Scientist: Which surface does this nanobody cover? The target is a helix-turn-helix domain-containing protein from the Burkholderia cepacia complex.

Target sequence: MSKHHAHTEYFRDGLVVSPSGAELRAIRLSLSLTQPEAAKVVHVDTRTWQKWEGDERGMHPAYLELFLIKTGV

Starting nanobody: EVQLVESGGGLVQPGGSLTLSCAASGFSVSSDLMAWYRQAPGKKRELVAAITSSGEPAYMDSVKGRFTISRDNAKNSVYLQMNSLRAEDTAVYYCARFSPDDPDSESWGQGTLVTVSS

Colleague: It covers a patch of helices and loops, including the target's largely nonpolar A62, Y63, L66 and I69 and its polar H43, R57, H60 and K70. Numbering is sequential along each chain, with no antibody scheme. All structures and binding outcomes here are computed, not measured.

Scientist: Each round alters the incumbent, the best nanobody so far. What do P100R and D102E do?

Colleague: In CDR3, P100 touches target Y63 and makes a backbone hydrogen bond to target W52, while D102 has no lasting contact. The pair is predicted to be harmless but no help, so the starting design stays. The variant's placement is uncertain, leaving no contacts to explain this.

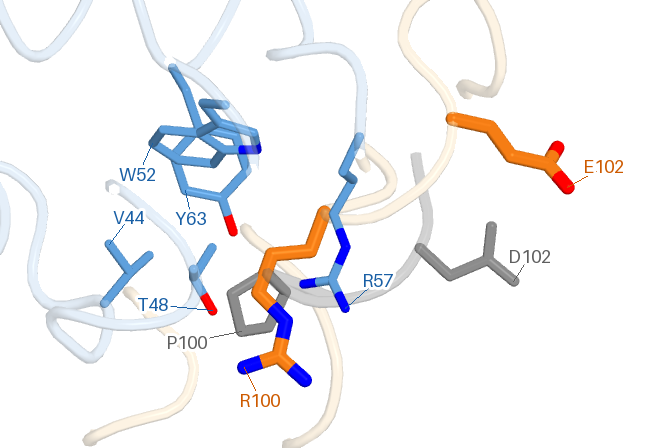
P100R and D102E near target W52, R57 and Y63, with old side chains gray, new ones orange and target residues blue. Each close-up shows one of several predicted models, with close polar atoms joined by dashes; some don't hold up in repeat predictions, and the text doesn't count them.

Scientist: What about S54T with P103I?

Colleague: S54 in CDR2 hydrogen-bonds to target H43, and P103 in CDR3 rests on target G58 and H60. Predicted affinity rises, and both substitutions are kept. T54 retains the bond and also packs against H43, while I103 adds target M59. Either gain in packing could be responsible.

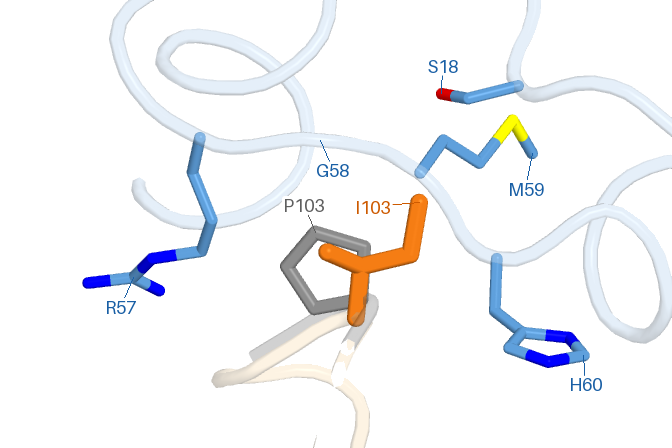
P103I beside target G58, M59 and H60.

Scientist: And L33R with T52K?

Colleague: L33 in CDR1 lies against target A62, Y63 and L66, with a backbone hydrogen bond to Y63. T52 in CDR2 touches target H43. The variant is expected to be a far weaker binder and is dropped. It has no reliable pose, but two long, positive side chains may suit this partly nonpolar surface poorly.

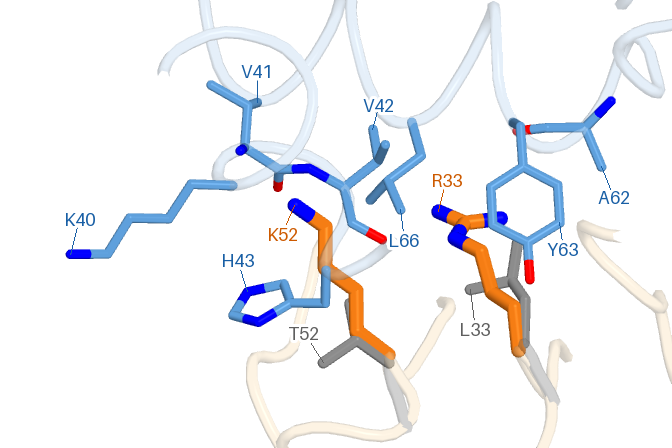
L33R and T52K laid onto the earlier pose, near target H43, A62, Y63 and L66.

Scientist: How does T52V fare alone?

Colleague: T52 leans on target H43. Predicted affinity is about level, so the incumbent stays. Valine, similar in shape, keeps that contact, suggesting the hydroxyl is dispensable. Elsewhere, binder L33 loses its backbone bond to target Y63, and binder E56 its packing on target K70.

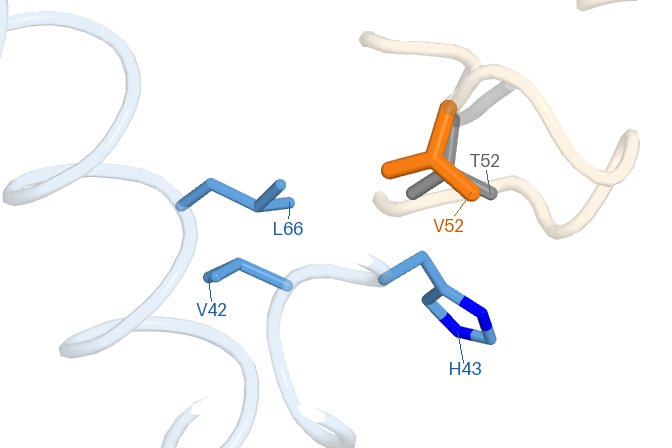
T52V beside target V42, H43 and L66.

Scientist: What happens with L33F and I103P?

Colleague: L33 meets target A62, Y63 and L66, and I103 spans target G58, M59 and H60. The pair is predicted to be harmful and is discarded. No dependable structure emerges. The ring may crowd its site, or proline may give up isoleucine's extra packing.

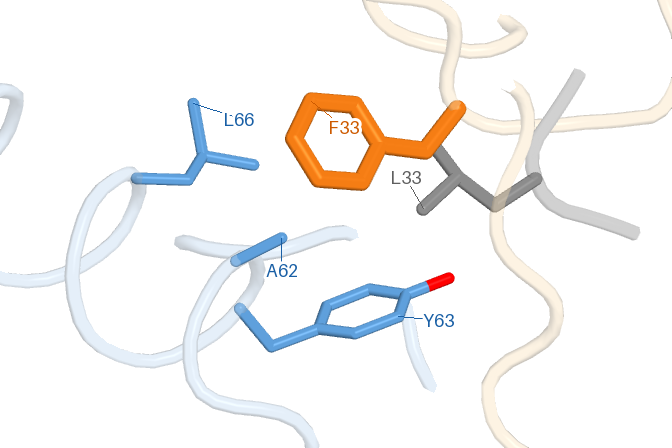
L33F beside target A62, Y63 and L66.

Scientist: And E56D with P100M?

Colleague: E56 in CDR2 packs against target H43 and K70, hydrogen-bonding to the first and forming a salt bridge with the second. P100 meets target W52 and Y63. Predicted affinity falls, and neither is kept. The pose is uncertain, though the shorter aspartate might struggle to reach both partners.

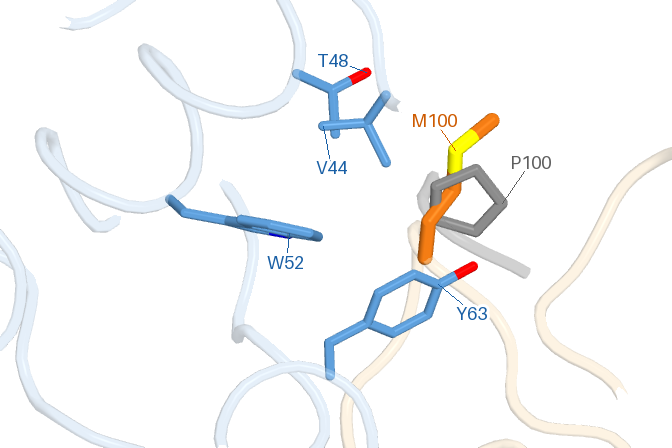
P100M among target V44, T48, W52 and Y63.

Scientist: What does D101Y do?

Colleague: D101 in CDR3 holds target R57 through packing, a backbone hydrogen bond and a salt bridge. The substitution is predicted to be harmless, without displacing the incumbent. Tyrosine keeps only the packing, and binder L33 loses its backbone bond. Perhaps the ring compensates, or the salt bridge contributes little.

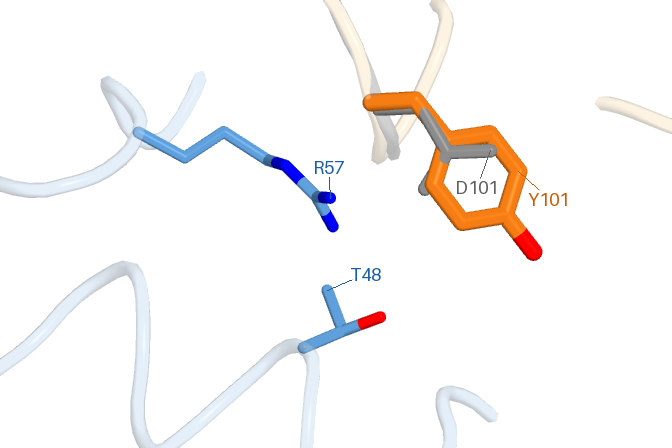
D101Y near target T48 and R57.

Scientist: How about S53Y with I103L?

Colleague: S53 in CDR2 hydrogen-bonds to the backbone of target H43, and I103 covers target G58 through H60. By the model, this variant is less likely to bind, so it is set aside. Its placement is unresolved, and either tyrosine's bulk or leucine's different branching could be at fault.

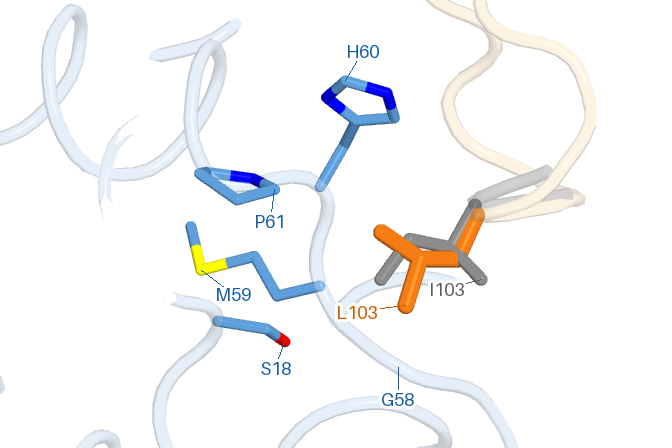
I103L beside target G58, M59 and H60.

Scientist: Suppose T52V returns with P100A?

Colleague: T52 touches target H43, and P100 meets target W52 and Y63. This is expected to be a stronger binder and becomes the incumbent. Both new residues keep the same contacts, which therefore don't explain the gain. Since T52V alone is neutral, alanine probably matters, perhaps by relaxing the loop, though it may need the valine.

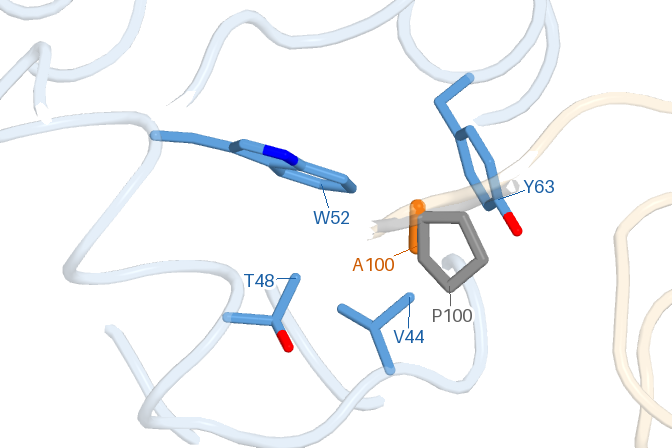
P100A among target V44, T48, W52 and Y63.

Scientist: What follows from T54Y and A100E?

Colleague: T54 bonds to and packs against target H43, while A100 meets target W52 and Y63. Predicted affinity falls, so the incumbent holds. Y54 only grazes H43. E100 touches target V44, T48 and Y63 and bonds to T48, but lacks the W52 bond. Binder E56 also loses H43, and binder L33 loses target L66. These losses plausibly outweigh the gains.

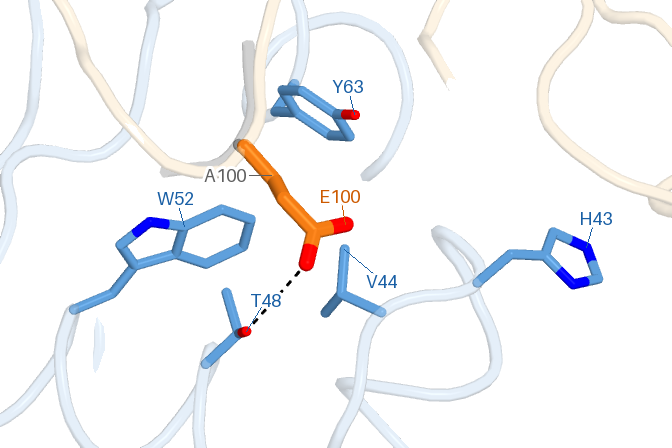
A100E near target V44, T48, W52 and Y63.

Scientist: And E56D with A100W?

Colleague: E56 links target H43 and K70, and A100 sits against target Y63 with its backbone bonded to target W52. The pair is predicted to be very harmful and is rejected. The model cannot settle on a pose. Shortening the acid may again cost contacts, and the rigid indole may be hard to fit.

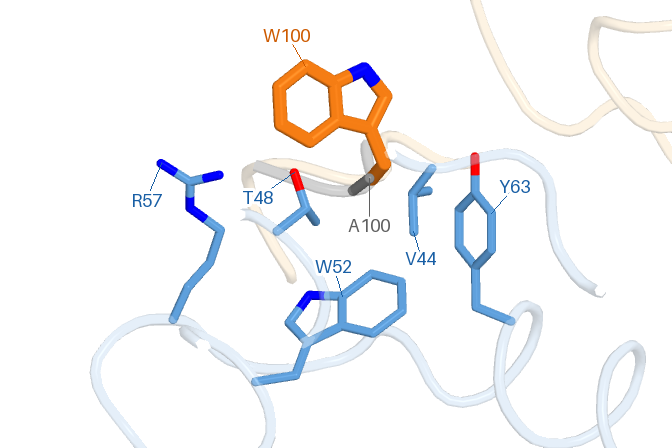
A100W near target T48, W52, R57 and Y63.

Scientist: What about D32Y with S53T?

Colleague: D32 in CDR1 only brushes target Y63, as S53 now does target H43. Predicted affinity rises, and both are carried forward. Y32 has no consistent target contact and T53 still just skims H43, so the contacts leave this gain unexplained.

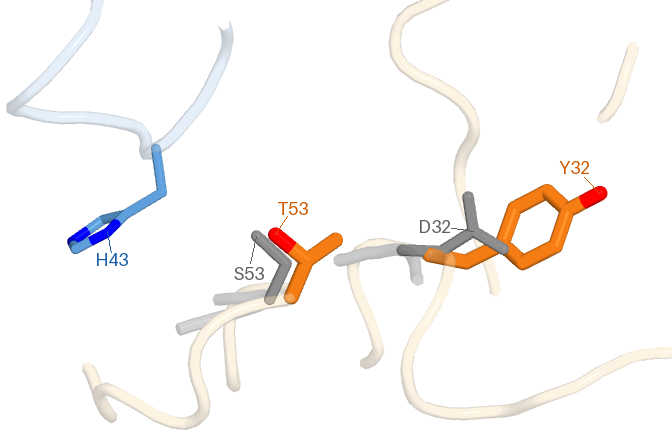
S53T and D32Y, with target H43.

Scientist: How do F98M and S99R fare?

Colleague: In CDR3, F98 lies against target H60 and A62, and S99 scarcely reaches target Y63. The model makes binding far less likely, and the incumbent remains. With no trustworthy pose, I can only suggest that the aromatic packing is missed or that arginine disturbs the loop.

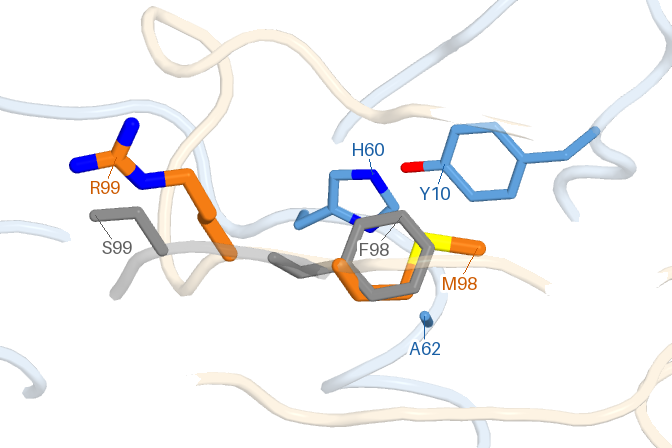
F98M and S99R near target Y10, H60 and A62.

Scientist: And E106L by itself?

Colleague: E106 in CDR3 packs against target H60 and hydrogen-bonds to it. Predicted affinity falls sharply, so glutamate stays. The variant cannot be placed reliably, but leucine's side chain cannot hydrogen-bond, which suggests that the bond or the negative charge matters here.

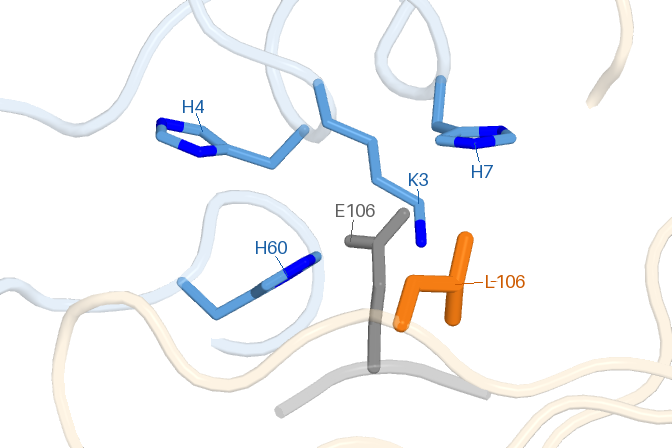
E106L laid onto the earlier pose, near target K3, H4, H7 and H60.

Scientist: What does S105D do?

Colleague: S105 in CDR3 has no regular partner on the target. The substitution is predicted to be helpful and joins the incumbent. Aspartate has no partner either, but binder P57 gains a backbone hydrogen bond to target K70, so the effect may be indirect.

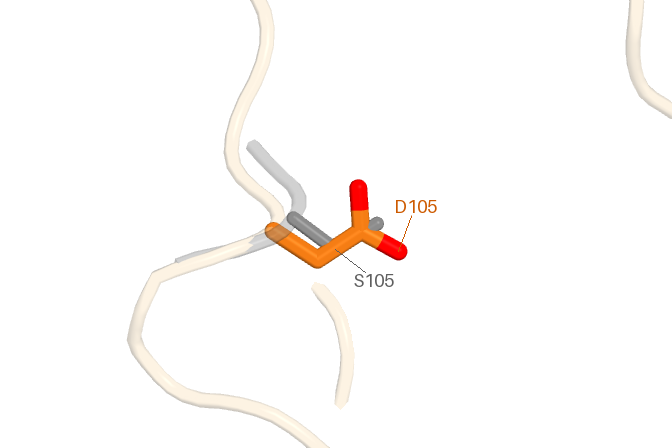
S105D, with no target residue close enough to draw.

Scientist: How about V52H with F98Y?

Colleague: V52 touches target H43, and F98 touches target H60 and A62. This is expected to be a weaker binder and is not kept. Both positions retain those contacts, and H52 adds packing on target V42 and hydrogen bonds to its backbone and to target K70. Binder L33, L47 and A50 gain target L66. However, L33 loses A62, and binder E56 loses its H43 bond and K70 packing. Histidine may compete with E56, or tyrosine's hydroxyl may be costly to bury.

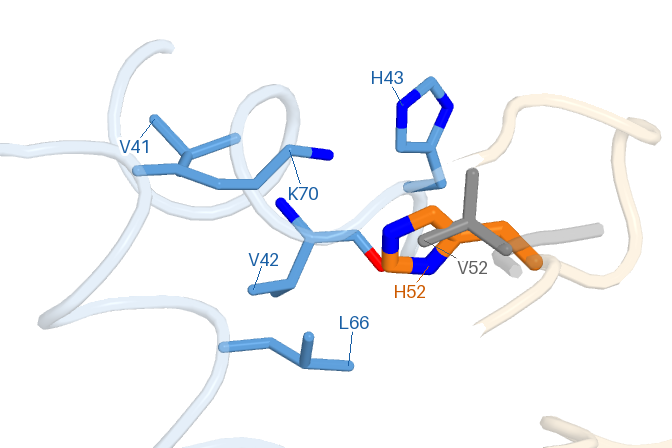
V52H among target V42, H43, L66 and K70.

Scientist: And a round with D101Q and I103H?

Colleague: D101 packs and forms a salt bridge with target R57, while I103 covers target G58 through H60. The pair is predicted to be harmful, leaving the incumbent in place. Q101 hydrogen-bonds to R57, H103 misses target M59, and target K70 loses its packing with binder E56 and its bond to binder P57. Because D101Y gives up the salt bridge harmlessly, losing isoleucine is the likelier cause.

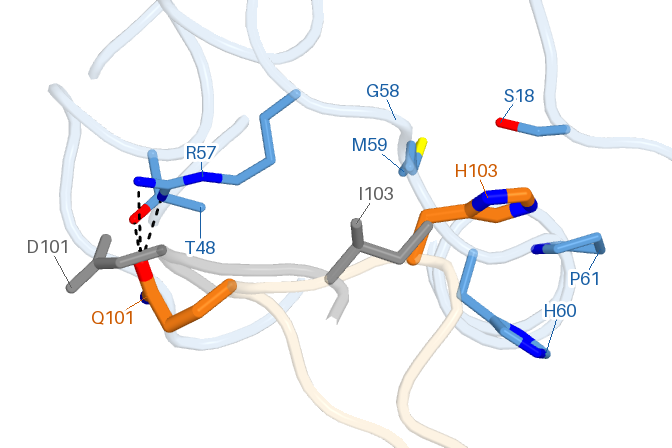
I103H and D101Q near target R57, G58, M59 and H60.

Scientist: What about A100T with I103P?

Colleague: A100 meets target W52 and Y63, and I103 lies along target G58 through H60. Predicted affinity drops steeply, and both are discarded. T100 keeps its contacts and adds packing on target T48 and W52. P103 makes a backbone bond to H60 but packs only on G58. Binder T54 loses its packing on target H43, and the same two K70 contacts disappear. A reshaped CDR3 may be shifting the whole binder.

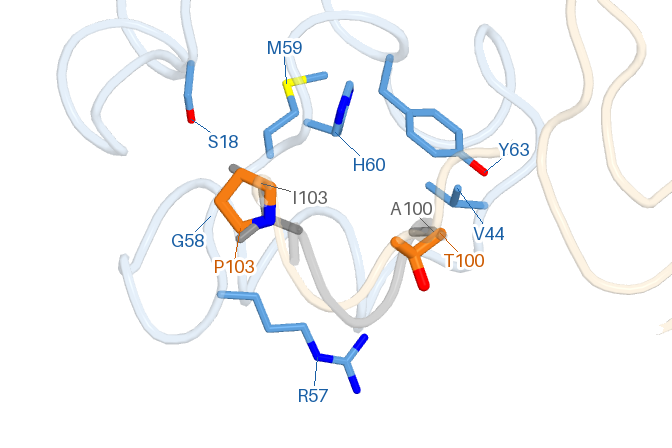
A100T and I103P near target G58, M59, H60 and Y63.

Scientist: Which design is best overall?

Colleague: The one carrying D32Y, T52V, S53T, S54T, P100A, P103I and S105D. It is expected to be a far stronger binder than the start, and its interface is confidently modelled.

Final nanobody: EVQLVESGGGLVQPGGSLTLSCAASGFSVSSYLMAWYRQAPGKKRELVAAIVTTGEPAYMDSVKGRFTISRDNAKNSVYLQMNSLRAEDTAVYYCARFSADDIDDESWGQGTLVTVSS

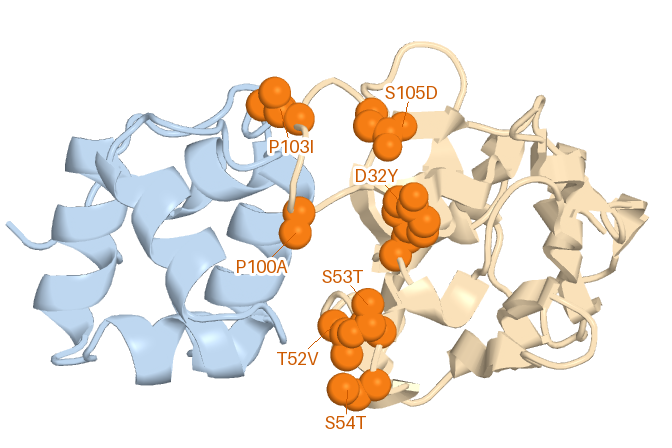
The final complex, with the target pale blue, the binder pale orange and side chains that differ from the start as orange spheres.

Scientist: So what does this target want from a binder?

Colleague: Around target H60, the predictions favor glutamate at binder position 106, isoleucine at 103 to reach target M59, and probably phenylalanine at 98. Against target Y63 they favor leucine at 33 and alanine at 100, whose backbone bonds to target W52. At target H43 and K70 they favor compact residues at 52 and 54, with a hydroxyl at 54, and glutamate's reach at 56. Binder framework residues L47 and M60 cover target E65 and I69, though no round tests them. Position 101 accepts aspartate or tyrosine, and binder D105 and the pair Y32 and T53 are favored despite little direct contact.

The predictions argue most directly against leucine at 106. They also disfavor proline at 103, a shorter acid at 56, and bulky or positive side chains at 33 and 52, though those warnings come from paired substitutions. Extra contacts are not favored when they cost the existing hold on target H43, H60 and K70.